# Nanobody mutants against a Leptospira PIN domain-containing protein

The target is a PIN domain-containing protein from Leptospira.

Target sequence: MKYYLSKSLLEIIIQDPSDLKTIVVESIERLIKEQHLFYTGTISILPLLEKEKDPIQKEIIWSQIKRLCLEILDFKAENLSLAQKLSLEFGNIEWVWNEISIAIQKDLDGFITVDKNLPDQKMIKILLAQKINFNGIT

Starting nanobody (VHH), numbered sequentially along the chain: QVQLQESGGGLVQPGGSLRLSCAASGFTFSDYHMSWVRQAPGEGREWVSSINADGGKTYYADSVKGRFTIARDNVKNTLYLLMDSLKSDDTAVYYCARVDERILSRSWGQGTQVTVSS

Structure prediction before any mutation:
Amino acid sequence: MKYYLSKSLLEIIIQDPSDLKTIVVESIERLIKEQHLFYTGTISILPLLEKEKDPIQKEIIWSQIKRLCLEILDFKAENLSLAQKLSLEFGNIEWVWNEISIAIQKDLDGFITVDKNLPDQKMIKILLAQKINFNGIT
Amino acid sequence: QVQLQESGGGLVQPGGSLRLSCAASGFTFSDYHMSWVRQAPGEGREWVSSINADGGKTYYADSVKGRFTIARDNVKNTLYLLMDSLKSDDTAVYYCARVDERILSRSWGQGTQVTVSS
């Protein structure tokens, strides 16, 4: 299976220890063990890198995400066009529609997030990282 | 097993100095970048300082520049934080951290308490 790792998921992975991070990391490690493939987008990573104040940690975050993902996808005009259509139909959650549009237009199998409130747009499966083990991905 | 053990914290008056140490074992210390982070009560962790594996480059948060010095001894497998001109805002638990290349894996010490009060 080919999955897009959302900005919200990546934020949890790179942050300090928490109960949520423990659950999310276990889910991602299980998907790695089952040989699933990960993707993300430049639009998902850029805000995370800009927040990081430690120059060494910034380089490590970038390097680690590149190793975790098979590919880091560009944000293209057709992604923005689809994101605008999704925003009009399902409401203005602007950032995440840009990410979902990349995943749809790359023909990925799922979009992995920690955001419980994303609408079902019927074009790509939305996966909650905190529920992957309970929702029977395997 | 990766082990990181901080020491040298304590109670100090404003303007005072402390030296924190972090003893490392269970891995090749000289292969890893190292950092200090701190956590005040009810706060998230705040990055303080980092040093690359060979000690050739050091970085500091703006809040500690000119007051704190990070150093490492790759023979003794020890990381240091020299803290001068301490302020009440520096009160926190200080952790050393191995800066791993794998996002899904982090190694933290247990922390040492620094309290700056009159």
């Amino acid at each position: 299976m080919k999955y897009y790792l959302s900005k919200s998921l990546l934020e949890i992975i790179i942050q300090d220890p928490s109960d949520l991070k423990t659950i999310v990391v276990e889910s991602i490690e299980r998907l790695i063990k089952e040989q699933h493939l990960f993707y993300t987008g430049t639009i998902s990573i850029l805000p995370l890198l800009e927040k990081e104040k430690d120059p060494i940690q910034k380089e490590i975050i970038w390097s680690q995400i590149k190793r975790l993902c098979l590919e880091i996808l560009d944000f293209k005009a057709e992604n923005l066009s689809l994101a605008q259509k999704l925003s009009l139909e399902f409401g203005n959650i602007e950032w995440v529609w840009n990410e979902i549009s990349i995943a749809i237009q790359k023909d990925l199998d799922g979009f992995i997030t920690v955001d419980k409130n994303l609408p079902d747009q019927k074009m790509i499966k939305i996966l909650l990282a905190q529920k992957i083990n309970f929702n029977g991905i395997t | 097993q990766v082990q990181l053990q901080e020491s040298g914290g304590g109670l100090v008056q404003p303007g005072g100095s402390l030296r924190l140490s972090c003893a490392a074992s269970g891995f090749t210390f000289s292969d890893y970048h190292m950092s200090w982070v701190r956590q005040a009560p009810g706060e998230g962790r705040e990055w303080v300082s980092s040093i690359n594996a060979d000690g050739g480059k050091t970085y500091y948060a703006d809040s500690v520049k000119g007051r704190f010095t990070i150093a490492r001894d790759n023979v003794k497998n020890t990381l240091y934080l020299l803290m001068d001109s301490l302020k009440s805002d520096d009160t926190a638990v200080y952790y050393c951290a191995r800066v791993d290349e794998r996002i899904l894996s982090r190694s933290w010490g247990q922390g040492t308490q620094v309290t700056v009060s009159s």

All structures and binding outcomes described here are computed by a model, and none has been measured.

## I103T

Ile103, in the nanobody's CDR3, rests against the target's Ile13, Ile14, Gln64 and Ile65 and makes a backbone hydrogen bond to Gln64. Replacing it with threonine is predicted to be helpful, and this mutant becomes the template, the design on which further mutations are made.

Thr103 trades those contacts for a backbone hydrogen bond to target Lys21, while binder Ser105 settles against target Pro17. The smaller, more polar residue probably lets the loop sit differently.

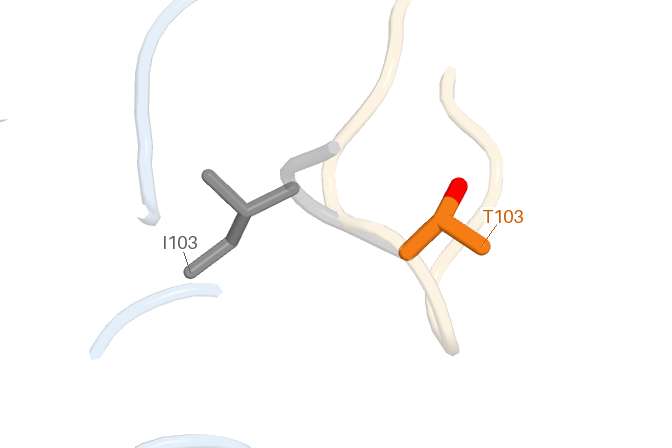
Close-up of I103T with the old binder laid onto the new pose, the old side chain gray and the new one orange; target residues, blue in close-ups, are too distant to be drawn. Here and below, any dashes link polar atoms that lie close in one sampled model; the text follows the consensus of the predictions, so the two can differ.

## H33R

His33 in CDR1 lies against target Ile56. Arginine here is predicted to be very harmful, so the template keeps histidine. The model finds no reliable placement for this mutant, perhaps because a long, charged chain covers isoleucine less well than a compact ring does.

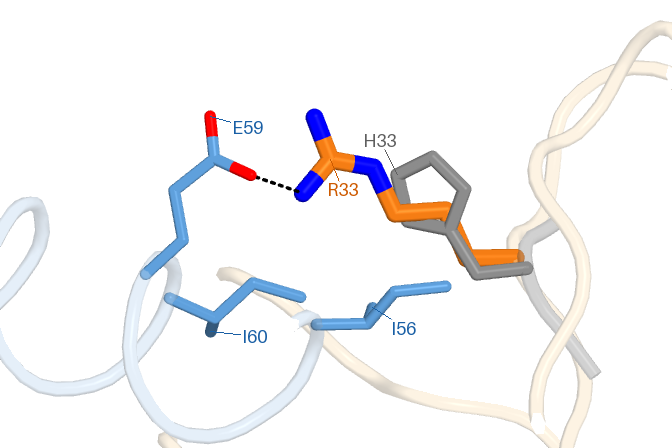
H33R with target Ile56, Glu59 and Ile60.

## E101W

In the template, Glu101 of CDR3 leans on target Ile60 and forms a backbone hydrogen bond to target Gln64. The change to tryptophan is predicted to be strongly harmful and is dropped. No convincing complex emerges, so contacts cannot explain the loss, though the bulky indole may not fit this part of the loop.

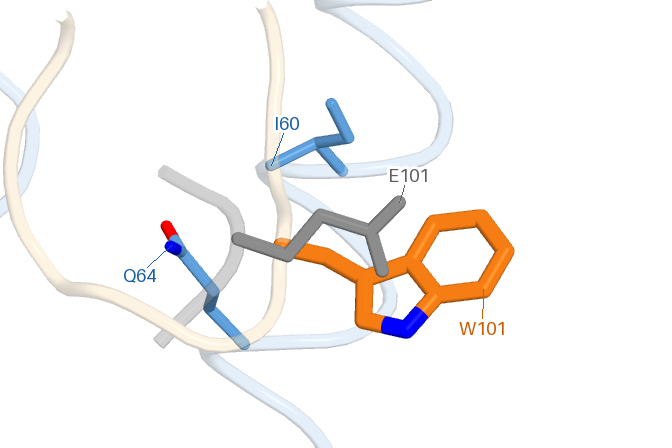
E101W with target Ile60 and Gln64.

## H33F and E101L

This mutant puts hydrophobic residues in place of His33, which touches target Ile56, and Glu101, which meets target Ile60 and Gln64. The pair is predicted to be very harmful, and the template stands. The binding mode becomes uncertain, and neither mutation can be blamed individually. Simply adding hydrophobic side chains opposite these isoleucines does not appear to be enough.

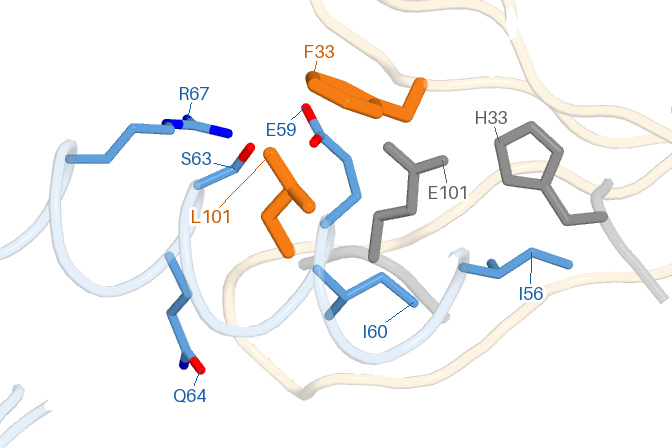
H33F and E101L with target residues including Ile56, Ile60 and Gln64.

## S50T

Ser50 in CDR2 hydrogen-bonds to target Asp54 and sits against target Ile56. Threonine is predicted to be harmful, so serine stays.

Thr50 preserves both contacts and also presses on Asp54, but binder Ser105 loses its contact with target Pro17. The extra methyl group may crowd the site and nudge the nanobody enough to affect CDR3.

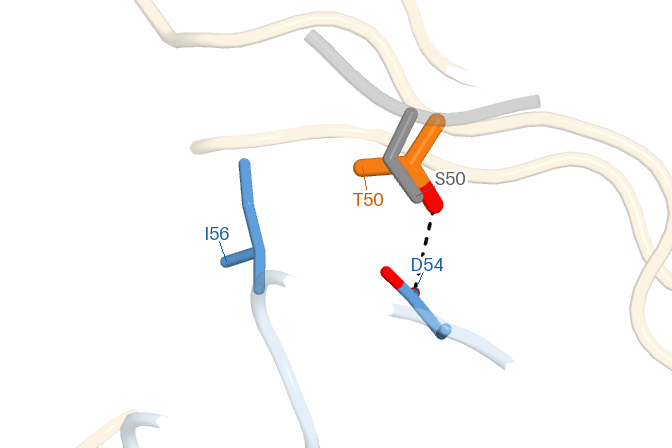
S50T with target Asp54 and Ile56.

## S50D

Aspartate replaces the same serine, exchanging the hydroxyl that bonds to target Asp54 for a carboxylate. This is predicted to be severely harmful and is not kept. The model cannot place the nanobody with confidence, and repulsion between neighbouring negative charges is a likely contributor.

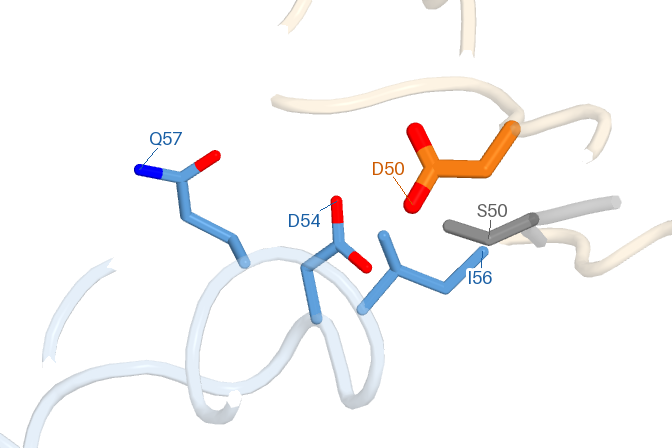
S50D with target Asp54, Ile56 and Gln57.

## L104V and S105G

Two CDR3 residues shrink together: Leu104, which contacts target Ile14, Ile60 and Gln64, and Ser105, which contacts target Pro17. The combination is predicted to be helpful, and both mutations join I103T in the template.

Val104 keeps the leucine's partners, while Gly105 only grazes target Ile14, Gln15, Asp16 and Gln57. A shorter hydrophobic residue beside a flexible glycine may let the loop fit more comfortably, although their contributions cannot be separated.

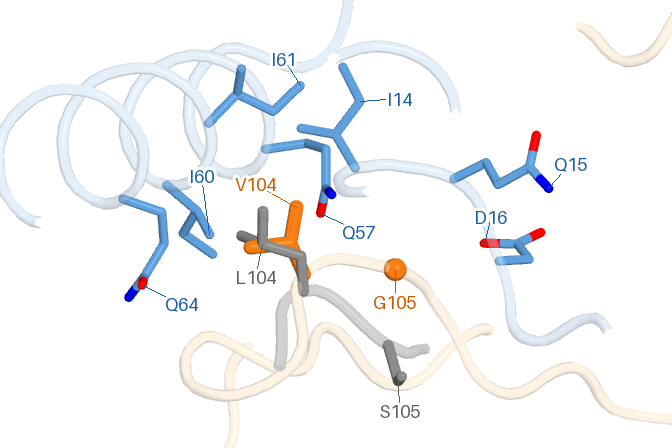
L104V and S105G with target residues including Ile14, Asp16, Gln57, Ile60 and Gln64.

## H33G and R106L

His33 covers target Ile56. Arg106 in CDR3 forms a salt bridge with target Glu52, lies along Gln57 and makes a backbone hydrogen bond to Asp16. Changing them to glycine and leucine is predicted to be very harmful, leaving the template unchanged. There is no dependable pose to inspect. The mutant lacks both a ring and a positive charge, and either loss could matter.

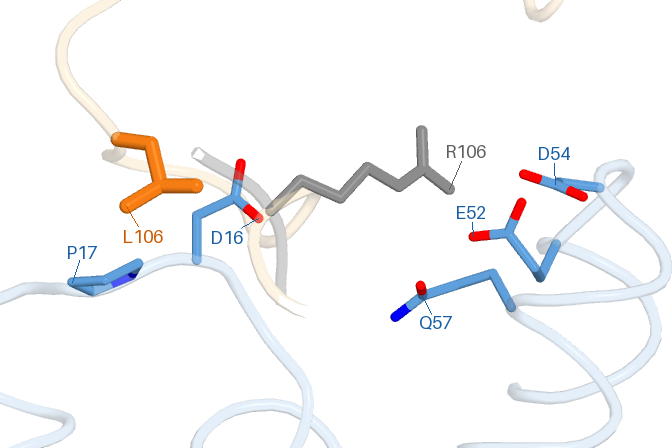
R106L in the mutant laid onto the template's pose, with target Asp16, Pro17, Glu52, Asp54 and Gln57.

## S50Q

Glutamine puts a longer, neutral polar chain in place of Ser50, beside target Asp54 and Ile56. It is predicted to be highly harmful and is discarded. The model settles on no clear complex. Since glutamine can also donate hydrogen bonds, its size is the more plausible problem.

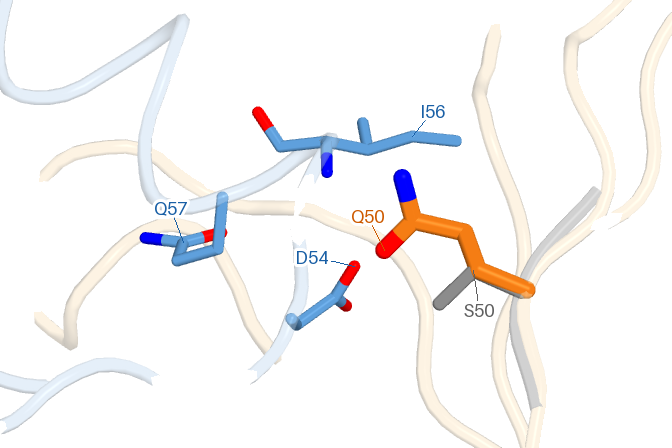
S50Q laid onto the template's pose, with target Asp54, Ile56 and Gln57.

## V104N and R106D

Val104, against target Ile14, Ile60 and Gln64, becomes polar, and Arg106, the partner of target Glu52, reverses its charge. Together these mutations are predicted to be very harmful, and neither is retained.

Neither new residue holds a stable contact, and the nanobody shifts. Its Glu101, Thr103 and Trp108 lose their hydrogen bonds to target Gln64, Lys21 and Asp16, respectively. Binder Val99 now rests on target Ile56 and Gln57, and binder Arg102 takes over the salt bridge with Glu52. Poorer hydrophobic packing, charge repulsion or both could drive the shift.

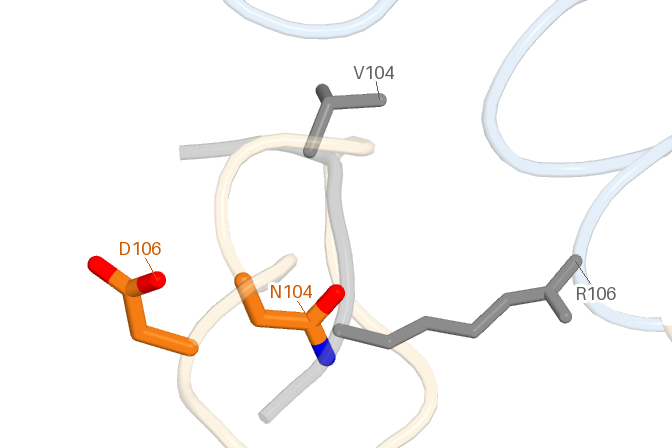
V104N and R106D with the old binder laid onto the new pose and no target residue near enough to draw.

## S35K and G105Y

Ser35 in CDR1 just brushes target Asp54, and Gly105 skims target Ile14, Gln15, Asp16 and Gln57. Enlarging both is predicted to be harmful, so the template stays as it is.

Lys35 makes only glancing contact with Asp54 and Gln57, with no salt bridge, and Tyr105 finds no lasting partner. Binder Val99 gains packing against target Ile56 and Gln57, but Thr103 loses its bond to target Lys21 and Val104 leaves target Ile14 and Ile60. One or both larger residues seem to displace CDR3.

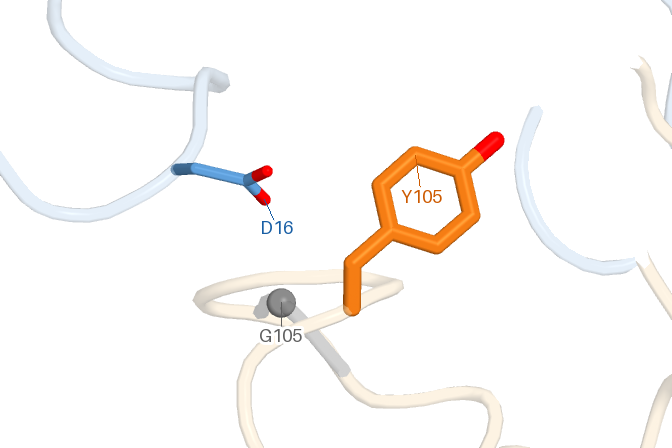
G105Y with the old binder laid onto the new pose, showing target Asp16.

## S50R

Arginine brings a positive charge to the site where Ser50 bonds to target Asp54 and touches Ile56. The mutation is predicted to be severely harmful, and serine remains. No trustworthy pose results. The charge complements Asp54, so the likelier obstacle is lack of room, consistent with the other replacements here.

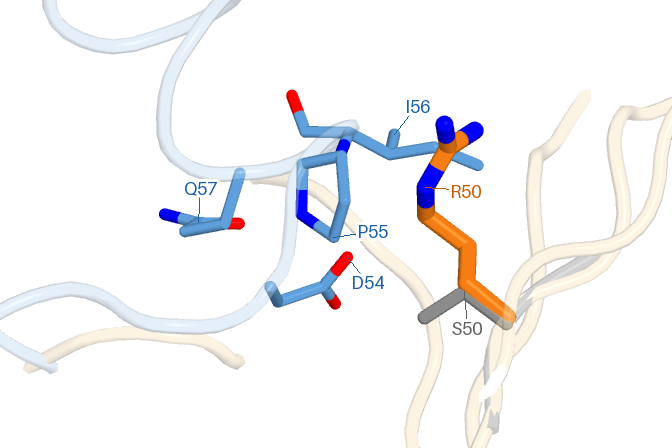
S50R laid onto the template's pose, with target Asp54, Pro55, Ile56 and Gln57.

## V99H

Val99 in CDR3 makes only light contact with target Ile56, Gln57 and Ile60. Histidine is predicted to be helpful and enters the template.

His99 fits against all three and hydrogen-bonds to target Asp54 and Gln57, while binder Glu101 gives up its backbone bond to target Gln64. The imidazole probably suits this mixed surface, offering a flat face to the isoleucines and nitrogens to the polar groups.

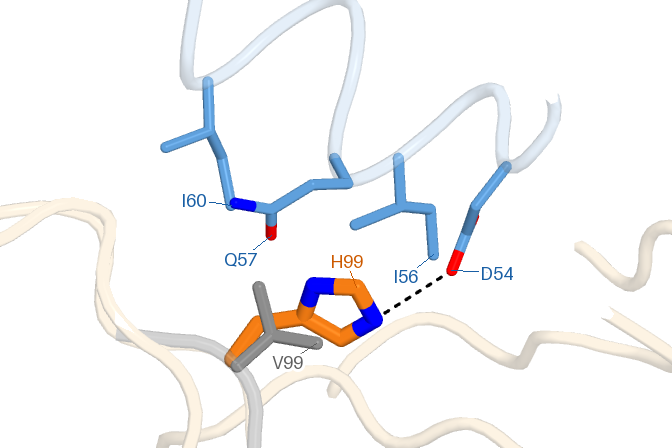
V99H with target Asp54, Ile56, Gln57 and Ile60.

## R106N

Arg106, which engages target Asp16, Glu52 and Gln57, becomes asparagine. This single mutation is predicted to be very harmful and is not adopted. Asn106 keeps the backbone hydrogen bond to Asp16 but loses the salt bridge with Glu52 and the packing on Gln57, suggesting that arginine's charge and reach are what count.

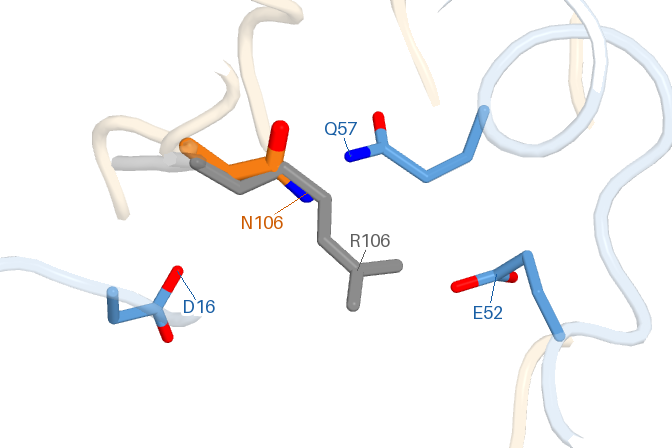
R106N with target Asp16, Glu52 and Gln57.

## H33I and S50V

His33 and Ser50 both touch target Ile56, and Ser50 also bonds to target Asp54. Branched hydrophobic residues at both sites are predicted to be strongly harmful, and the template is retained. The modelled complex is too uncertain to interpret. Valine lacks serine's hydroxyl and isoleucine lacks histidine's ring, so either could be responsible.

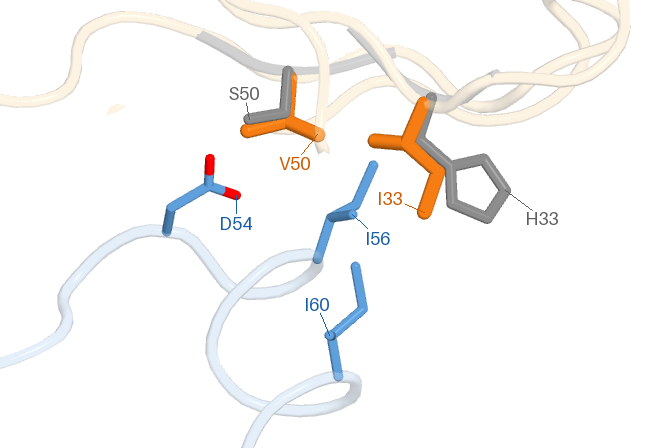
H33I and S50V laid onto the template's pose, with target Asp54, Ile56 and Ile60.

## The design with V99H, I103T, L104V and S105G

The best design carries these four mutations. It is predicted to bind far better than the starting nanobody, and its interface is modelled with confidence.

Final sequence: QVQLQESGGGLVQPGGSLRLSCAASGFTFSDYHMSWVRQAPGEGREWVSSINADGGKTYYADSVKGRFTIARDNVKNTLYLLMDSLKSDDTAVYYCARHDERTVGRSWGQGTQVTVSS

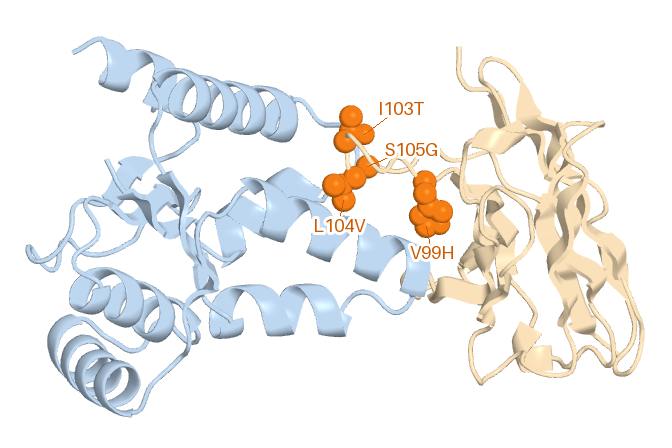
The whole final complex, with the target pale blue, the nanobody pale orange and the side chains that differ from the start as orange spheres.

## What this target wants from a binder

The predictions favor a ring of hydrogen-bond donors around target Asp54, supplied by the nanobody's Ser35, Trp47, Ser50 and His99. Beside it, target Ile56 is covered by binder His33, Ser50, Tyr59 and His99. Position 50 does best with serine's small hydroxyl, and position 99 prefers a ring that can both pack and bond. Histidine is also the choice at 33, although only arginine is tested there alone. Trp47 and Tyr59 are never varied.

Along CDR3, the predictions favor threonine over isoleucine at 103, and a compact hydrophobic residue at 104 followed by glycine. In the final model, Val104 meets target Ile14, Ile60, Ile61 and Gln64. Position 106 calls for a long, positive side chain that reaches target Glu52, while its backbone and framework Trp108 hold target Asp16.

The changes to avoid, on these predictions, are anything larger than serine at 50, arginine at 33, tryptophan in place of Glu101 and the loss of Arg106. A polar residue at 104 and bulk at 35 or 105 also look unfavorable, though that evidence comes only from double mutants.